Designing a minibinder against a Chitinophagaceae DUF2141 protein

The target is a DUF2141 domain-containing protein from a Chitinophagaceae bacterium, and the sequence used here may be just one domain of it. Its site combines a few strands and a short helix with loops rich in methionine, leucine and lysine.

Target sequence: MRTYTLACIMLAALLSSTPLSSFAEDVIVTITGIKNNSGNMRVHIFTDAENFKEKKAYKKINFSKQEVKNGTLTLRLTLPAGEYGISLLDDENKNNKMDYNLIHMPKEGFGFSDYYHSGLSMPDYNDFHFSLKKDDTKRVTVKLRYM

Starting binder, 94 residues long: DEEEEEEAKKFLVSFIRLARKYFREKFKYLNPDDDDDDDDDDDEFTEEQIENMSVSQYKREFEKILSEYPPETVREIKRELGKILRLLLRLLAQ

Here is the predicted structure of the unmutated complex.
């Protein structure tokens, strides 16, 4: 019976385990071009083009900018396998929104997953969406723009 | 004179409102937390402030805006503002 005790504990643990962790995959987000350490990096996660157009983010998360080094910050997200698009706001004053100047041009940094364009061009969802596969780690880069 | 200043101010207010309308549409997805009921909350200048700005204040604000961006962005801004200016001049000529 003593030799069974450890095996029974292991089998009970395996049988009682929930598969919830099997629904969480890693996304490593490397953010570059960050101007300073002030405020929060606000992350919006979208699941499709319709929700992006309707401003219905799947998740909204603030991250500290205290660990920014050489204009770079690395974040780790855990999400179910699926399709996503990430948009970032460099929320320097912690008001959770973009601030605009006299002609409604953005005053704060922003970016999109694996998308960068200069000038006045803005992406469609298909320009910055990505697939997160089961049992994989997805790596995306977001290069911030301060227009 | 005072009448010329007031007419210039009215023109600038109309110009700014059109520019804000254009750029608000272009950048509408940069602020997904935004409540559609209060679009002016995120602008540095309210509608009342715009109506009360002097011509010299407008000049300073435009110079500030154009000095803050890279050359390719400034060229695109000037191109779009030029389209708005031409539209207003055509309307005034009628």
């Amino acid at each position: 019976m003593r030799t069974y005790t450890l095996a029974c504990i292991m089998l009970a643990a395996l049988l009682s385990s929930t598969p919830l962790s099997s629904f969480a995959e890693d996304v490593i987000v490397t953010i570059t071009g960050i101007k300073n350490n002030s405020g929060n990096m606000r992350v919006h996660i979208f699941t499709d083009a319709e929700n992006f157009k309707e401003k219905k983010a799947y998740k909204k998360i603030n991250f500290s900018k205290q660990e920014v080094k050489n204009g770079t910050l690395t974040l780790r997200l855990t999400l179910p396998a699926g399709e996503y698009g990430i948009s970032l706001l460099d929320d320097e004053n912690k008001n959770n929104k973009m601030d605009y100047n006299l002609i409604h041009m953005p005053k704060e940094g922003f970016g999109f997953s694996d998308y960068y364009h200069s000038g006045l061009s803005m992406p469609d969802y298909n320009d910055f969406h990505f697939s997160l596969k089961k049992d994989d780690t997805k790596r995306v880069t977001v290069k911030l723009r301060y227009m | 004179d005072e009448e010329e200043e007031e007419e210039a101010k009215k023109f600038l207010v109309s110009f700014i409102r059109l520019a804000r309308k254009y750029f608000r549409e272009k950048f509408k997805y940069l602020n997904p937390d935004d409540d559609d009921d209060d679009d002016d909350d995120d602008d540095e200048f309210t509608e009342e402030q715009i109506e009360n700005m002097s011509v010299s204040q407008y000049k300073r604000e435009f110079e500030k805006i154009l000095s803050e961006y890279p050359p390719e962005t400034v060229r695109e801004i000037k191109r779009e503002l030029g389209k708005i200016l031409r539209l207003l001049l055509r309307l005034l000529a009628q």

Every structure and outcome here is computed by a prediction model, with nothing measured in the lab.

The binder's first helix lies along target residues Leu102 to Met105. A long, acidic loop follows, reaching target His44, Phe46 and Tyr100, while the third and fourth helices approach target Asn101 and Leu120. Each mutant is compared with the parent sequence, meaning the best design so far, and its swaps are carried forward only if it does better. All swaps are in the binder.

The first mutant, Leu30Phe with Asp41Gly, performs on a par with the parent sequence in silico. Both swaps are in the long loop. Leu30 nestles among target Met98, Pro106, Phe110, Phe112 and Met122, and phenylalanine keeps that greasy company while also reaching target Tyr100. Glycine gives up Asp41's salt bridge to target Lys97. The pocket seems to have room for a ring, though a gain and a loss could be cancelling.

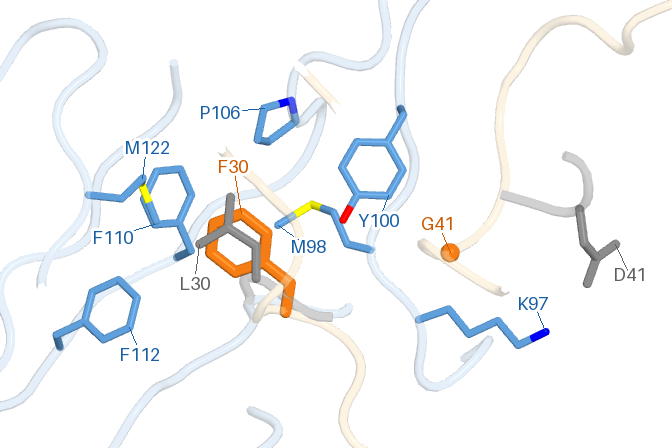
Leu30Phe and Asp41Gly, with old side chains in gray, new ones in orange and target residues, including Lys97, Tyr100 and Phe110, in blue. Throughout, dashed lines are the polar contacts of just the one model drawn; only those that persist from model to model count as bonds in the text.

Asp33Asn with Asp42Phe also comes out level. Binder Asp33 forms salt bridges with target Arg42 and Lys60, which neutral asparagine replaces with hydrogen bonds involving the backbone around target Glu54 and Lys55. Further along the loop, Phe42 retains the backbone-to-backbone hydrogen bond to target Tyr100, a link that needs no particular side chain.

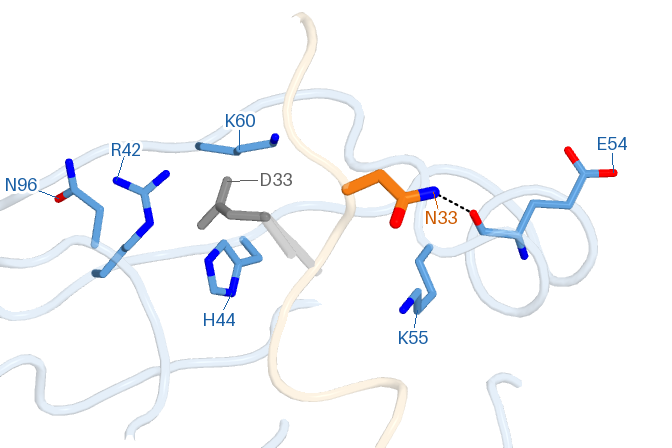
Asp33Asn with target Arg42, His44, Glu54, Lys55 and Lys60.

Pairing Arg24Glu with Glu76Asp makes no real difference. In the first helix, position 24 rests against target His104 with either charge. In the fourth, the shorter Asp76 still touches target Leu120 but loses glutamate's hydrogen bond to that residue's backbone, which suggests the bond is dispensable.

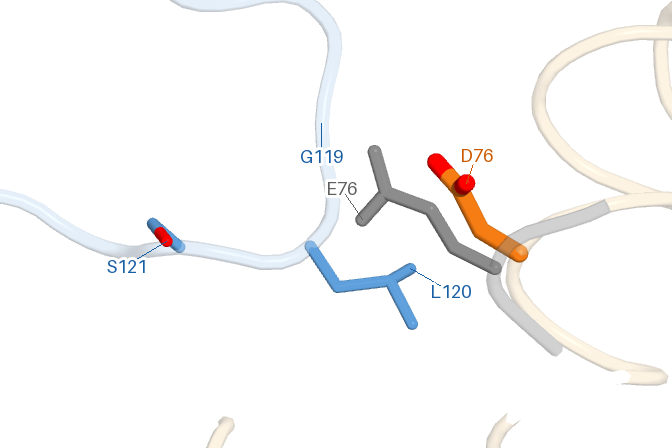
Glu76Asp beside target Gly119, Leu120 and Ser121.

The mutant carrying Asp42Gly and Glu76Ser outperforms the parent sequence in silico and takes its place. Gly42 keeps the backbone bond to target Tyr100, and Ser76 keeps only the contact with target Leu120. Nearby, binder Phe27 gains a backbone hydrogen bond to target Tyr100, and Asp40 takes over from Asp41 in pairing with target Lys97. Glycine may let the loop settle more comfortably, or shedding acidic side chains may help, but neither swap can be credited alone.

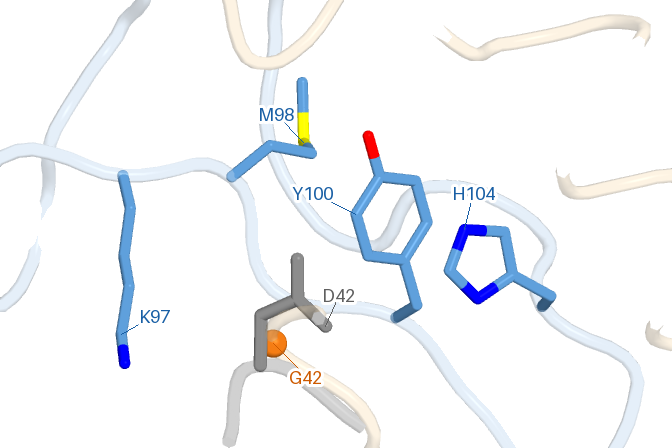
Asp42Gly near target Lys97, Met98, Tyr100 and His104.

Asn31Asp with Leu66Phe matches the new parent sequence. In the long loop, Asn31 touches target Lys97 and Met98 and donates a hydrogen bond to the latter's backbone. Aspartate, whose side chain is normally only an acceptor, holds on to just Lys97. Position 66, in the third helix, has no lasting contact with the target in either form.

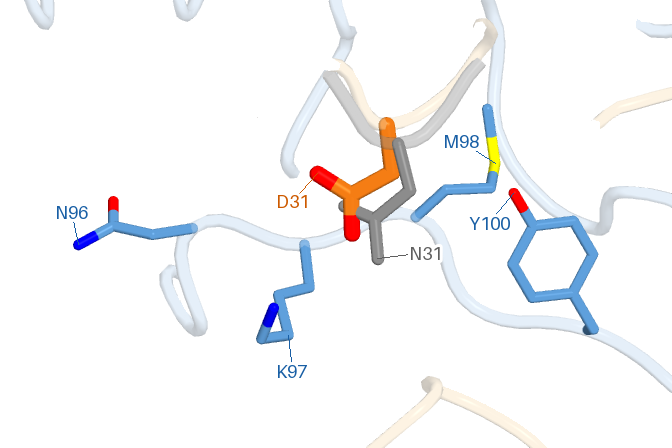
Asn31Asp with target Asn96, Lys97, Met98 and Tyr100.

Combined with Thr73Asp, Asn31Asp underperforms in silico. Asp31 behaves as before, so suspicion falls on the fourth helix. There Thr73 lies against target Met147 and hydrogen bonds to its backbone. Aspartate trades this for a salt bridge with target Arg145, and binder Pro70 loses Met147 too. A small neutral side chain probably suits this spot at the end of the target chain better than a charged one.

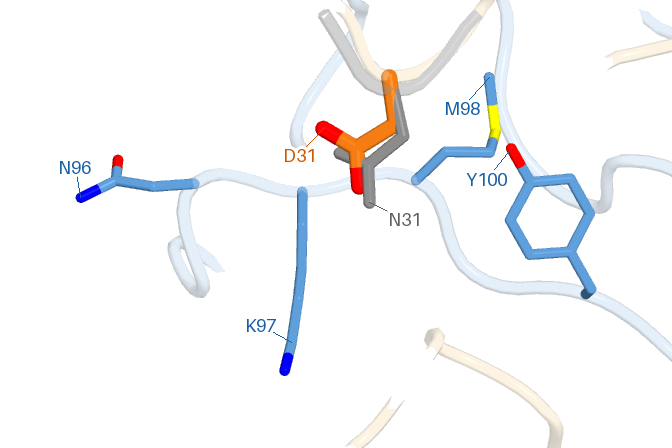
Asn31Asp, from the mutant that also carries Thr73Asp, near target Lys97 and Met98.

Asp43Ala with Tyr58Ile leaves performance about where it was. Alanine removes the loop's hydrogen bond to target His104, and isoleucine in the third helix no longer reaches target Leu102 as tyrosine did. Binder Phe62 now meets target Leu102 and Ile103, perhaps making up for the missing ring.

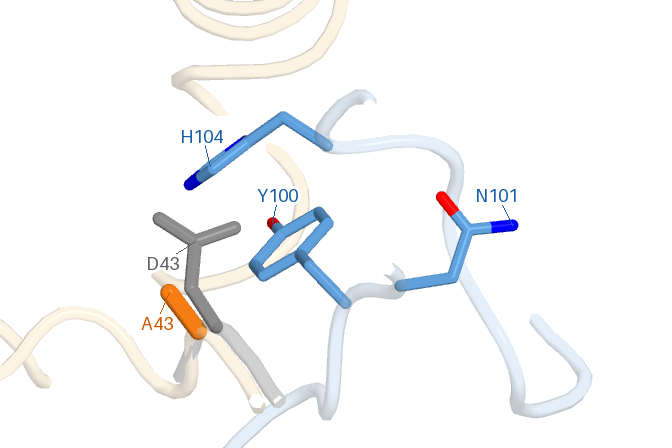
Asp43Ala beside target Tyr100, Asn101 and His104.

Putting Asn31Asp and Asp43Ala together likewise yields a tie. This time Asp31 stays in touch with both target Lys97 and Met98, while Ala43 only grazes target Tyr100. The bond from Asp43 to target His104 again looks optional, and Asn31Asp is tolerated with another partner, adding to the case against Thr73Asp.

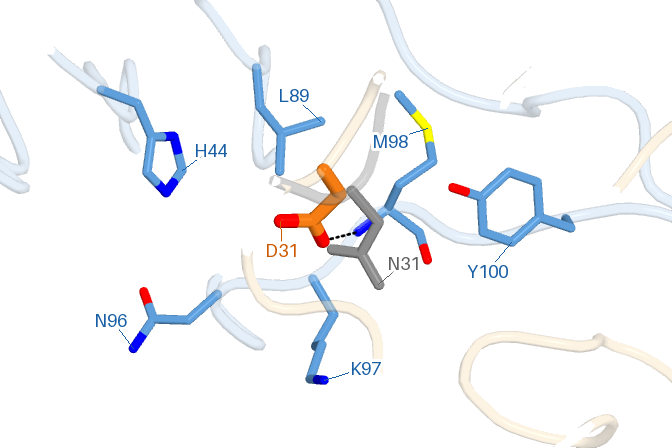
Asn31Asp, from the mutant that also carries Asp43Ala, with target His44, Lys97, Met98 and Tyr100.

Phe27Tyr with Ile50Lys underperforms the parent sequence in silico. At the end of the first helix, Phe27 sits among target Met105, Pro106, Met122 and Met147. Tyrosine keeps these and adds a hydrogen bond to the backbone of target Leu120, while Lys50, in the second helix, leans on target Leu102, which isoleucine only brushed. Meanwhile binder Arg20 loses its bond to the Leu102 backbone, and Asp40 its salt bridge. A hydroxyl or a charge may fit poorly in these oily surroundings, but the contacts do not settle which swap is responsible.

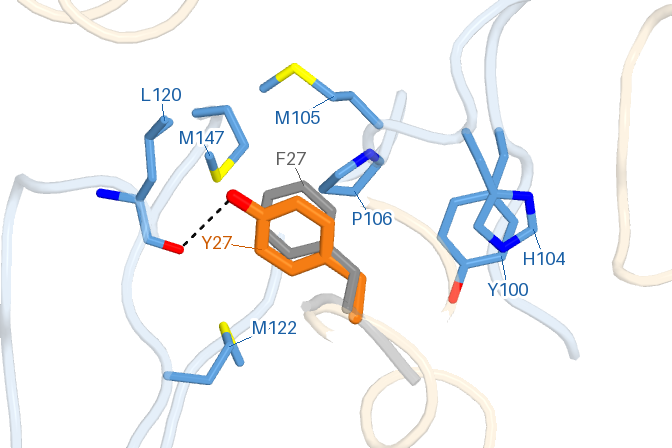
Phe27Tyr among target Met105, Pro106, Leu120, Met122 and Met147.

With Pro32Asn and Asp43Ile, the mutant draws even with the parent sequence. Asparagine keeps proline's place against target His44 and Phe46 and adds a hydrogen bond to target Ser87. Isoleucine replaces the hydrogen bond to target His104 with packing against that ring and target Tyr100. Both loop positions appear to accept varied chemistry.

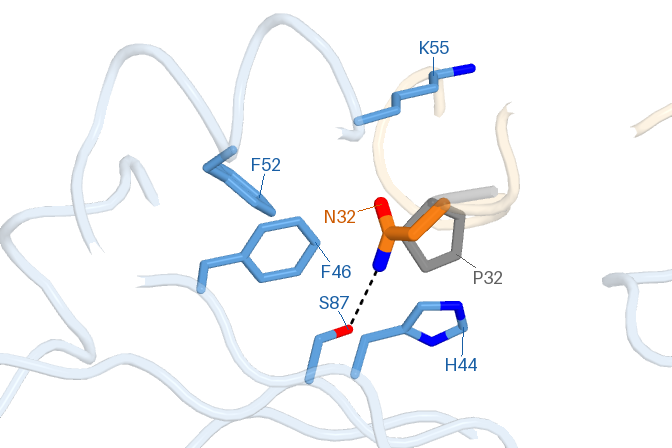
Pro32Asn with target His44, Phe46 and Ser87.

Asp33Tyr with Ser76Met brings no clear change. Like asparagine earlier, Tyr33 abandons the salt bridges and turns to target Lys55, though binder Asp34 now pairs with target Arg42. An acidic loop can apparently cover for the loss of one of its charges. Met76 extends from target Leu120 to Met147 without evident benefit.

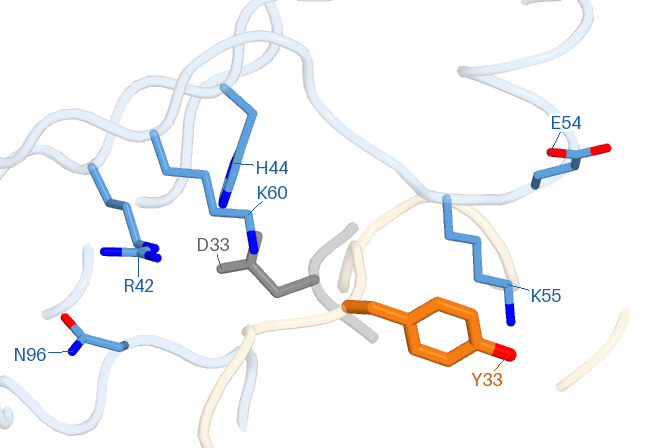
Asp33Tyr near target Arg42, His44, Lys55 and Lys60.

Ala19Asn and Lys26Glu, both in the first helix, together underperform in silico. Asn19 still touches target Ile103, but brings a polar amide to a hydrocarbon surface that alanine matched well. Lys26 lays its long chain against target Leu120, whereas the shorter glutamate hardly reaches it. Either could account for the decline.

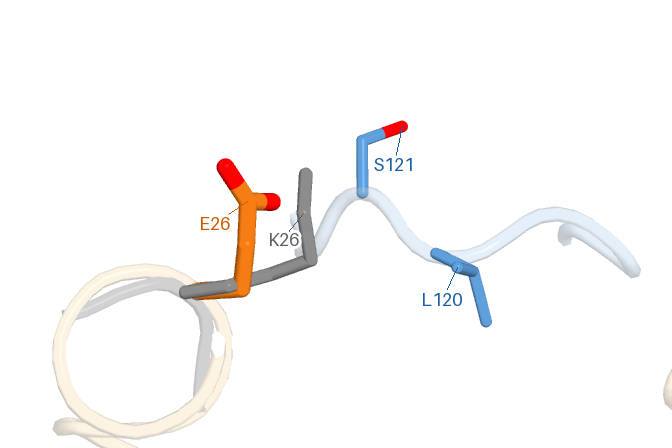
Lys26Glu beside target Leu120 and Ser121.

Tyr29Pro with Asp41Glu keeps pace with the parent sequence. Proline leaves tyrosine's perch on target Phe52 and Lys53 and touches target Met122 instead, while position 41 remains on the fringe with either acid. Contact with the target's short helix from position 29 seems replaceable.

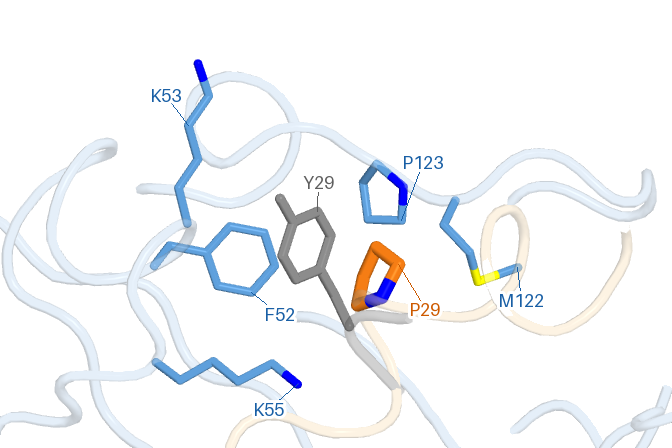
Tyr29Pro with target Phe52, Lys53, Lys55 and Met122.

The result for Asp38Ser with Asp40Leu is essentially unchanged as well. Loop position 38 stays clear of the target, and leucine removes Asp40's salt bridge to target Lys97. Exposed ion pairs on flexible loops often contribute little, which may be the case here.

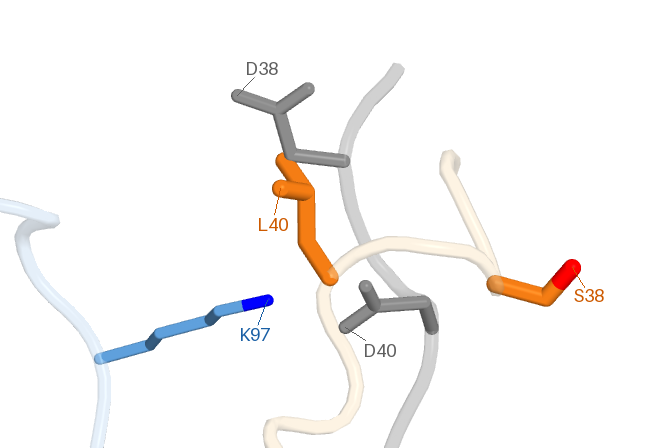
Asp40Leu and Asp38Ser with target Lys97.

Pro70Ser with Ile77Met outperforms the parent sequence in silico, and both swaps are kept. In the loop before the fourth helix, Pro70 simply rests on target Met147. Serine has the backbone NH that proline lacks, and hydrogen bonds to that residue's main chain. Within the helix, position 77 shifts from target Met105 to Ile103 on becoming a flexible methionine. Binder Tyr69 also gains a bond to the backbone of target Met105, and Glu72 one to target Ser118. The whole corner seems better seated, though the swaps' shares cannot be separated.

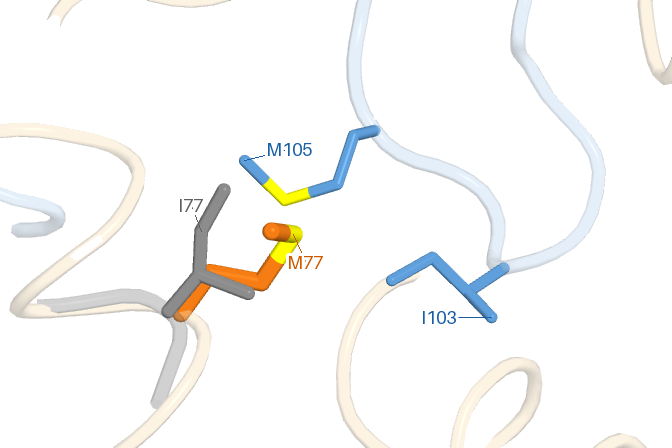
Ile77Met with target Ile103 and Met105.

That mutant is the best design overall. It carries Asp42Gly, Pro70Ser, Glu76Ser and Ile77Met, outperforms the starting binder in silico, and has a confidently predicted interface.

Final binder sequence: DEEEEEEAKKFLVSFIRLARKYFREKFKYLNPDDDDDDDDDGDEFTEEQIENMSVSQYKREFEKILSEYSPETVRSMKRELGKILRLLLRLLAQ

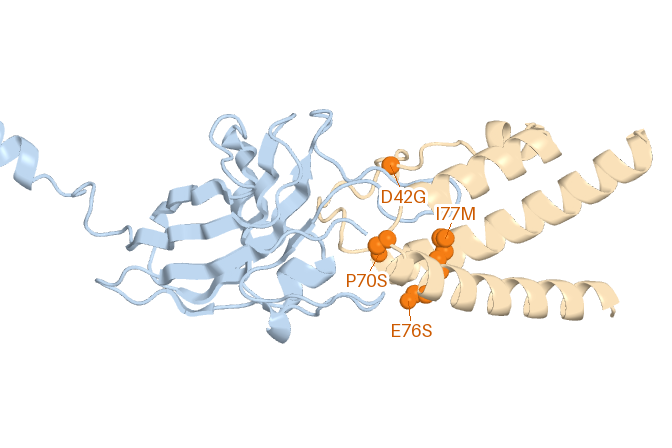
The final complex, with the target in pale blue, the binder in pale orange and side chains that differ from the start as orange spheres.

The predictions favor a binder that covers this target's hydrophobic loops with nonpolar side chains. Binder Ile16, Ala19, Phe23, Phe45, Phe62 and Met77 surround target Leu102 to Met105, Phe27 sits among the methionines, and leucine or phenylalanine at 30 reaches target Phe110 and Phe112. Several of these were never varied, so their role is inferred from the modelled structure.

Around that core, the predictions favor hydrogen bonds to the target's backbone: from binder Arg20 to Leu102, from Gly42 and Glu44 to Tyr100, from Tyr69 to Met105, and from the small, neutral Ser70 and Thr73 to Met147. Glycine at 42 and serine at 76 do well as a pair, while the individual acids at binder positions 33, 38, 40, 41 and 43 look negotiable. The changes to avoid are aspartate at 73 and the pairs Phe27Tyr with Ile50Lys and Ala19Asn with Lys26Glu, all of which bring new polar or charged groups up to the target's nonpolar residues.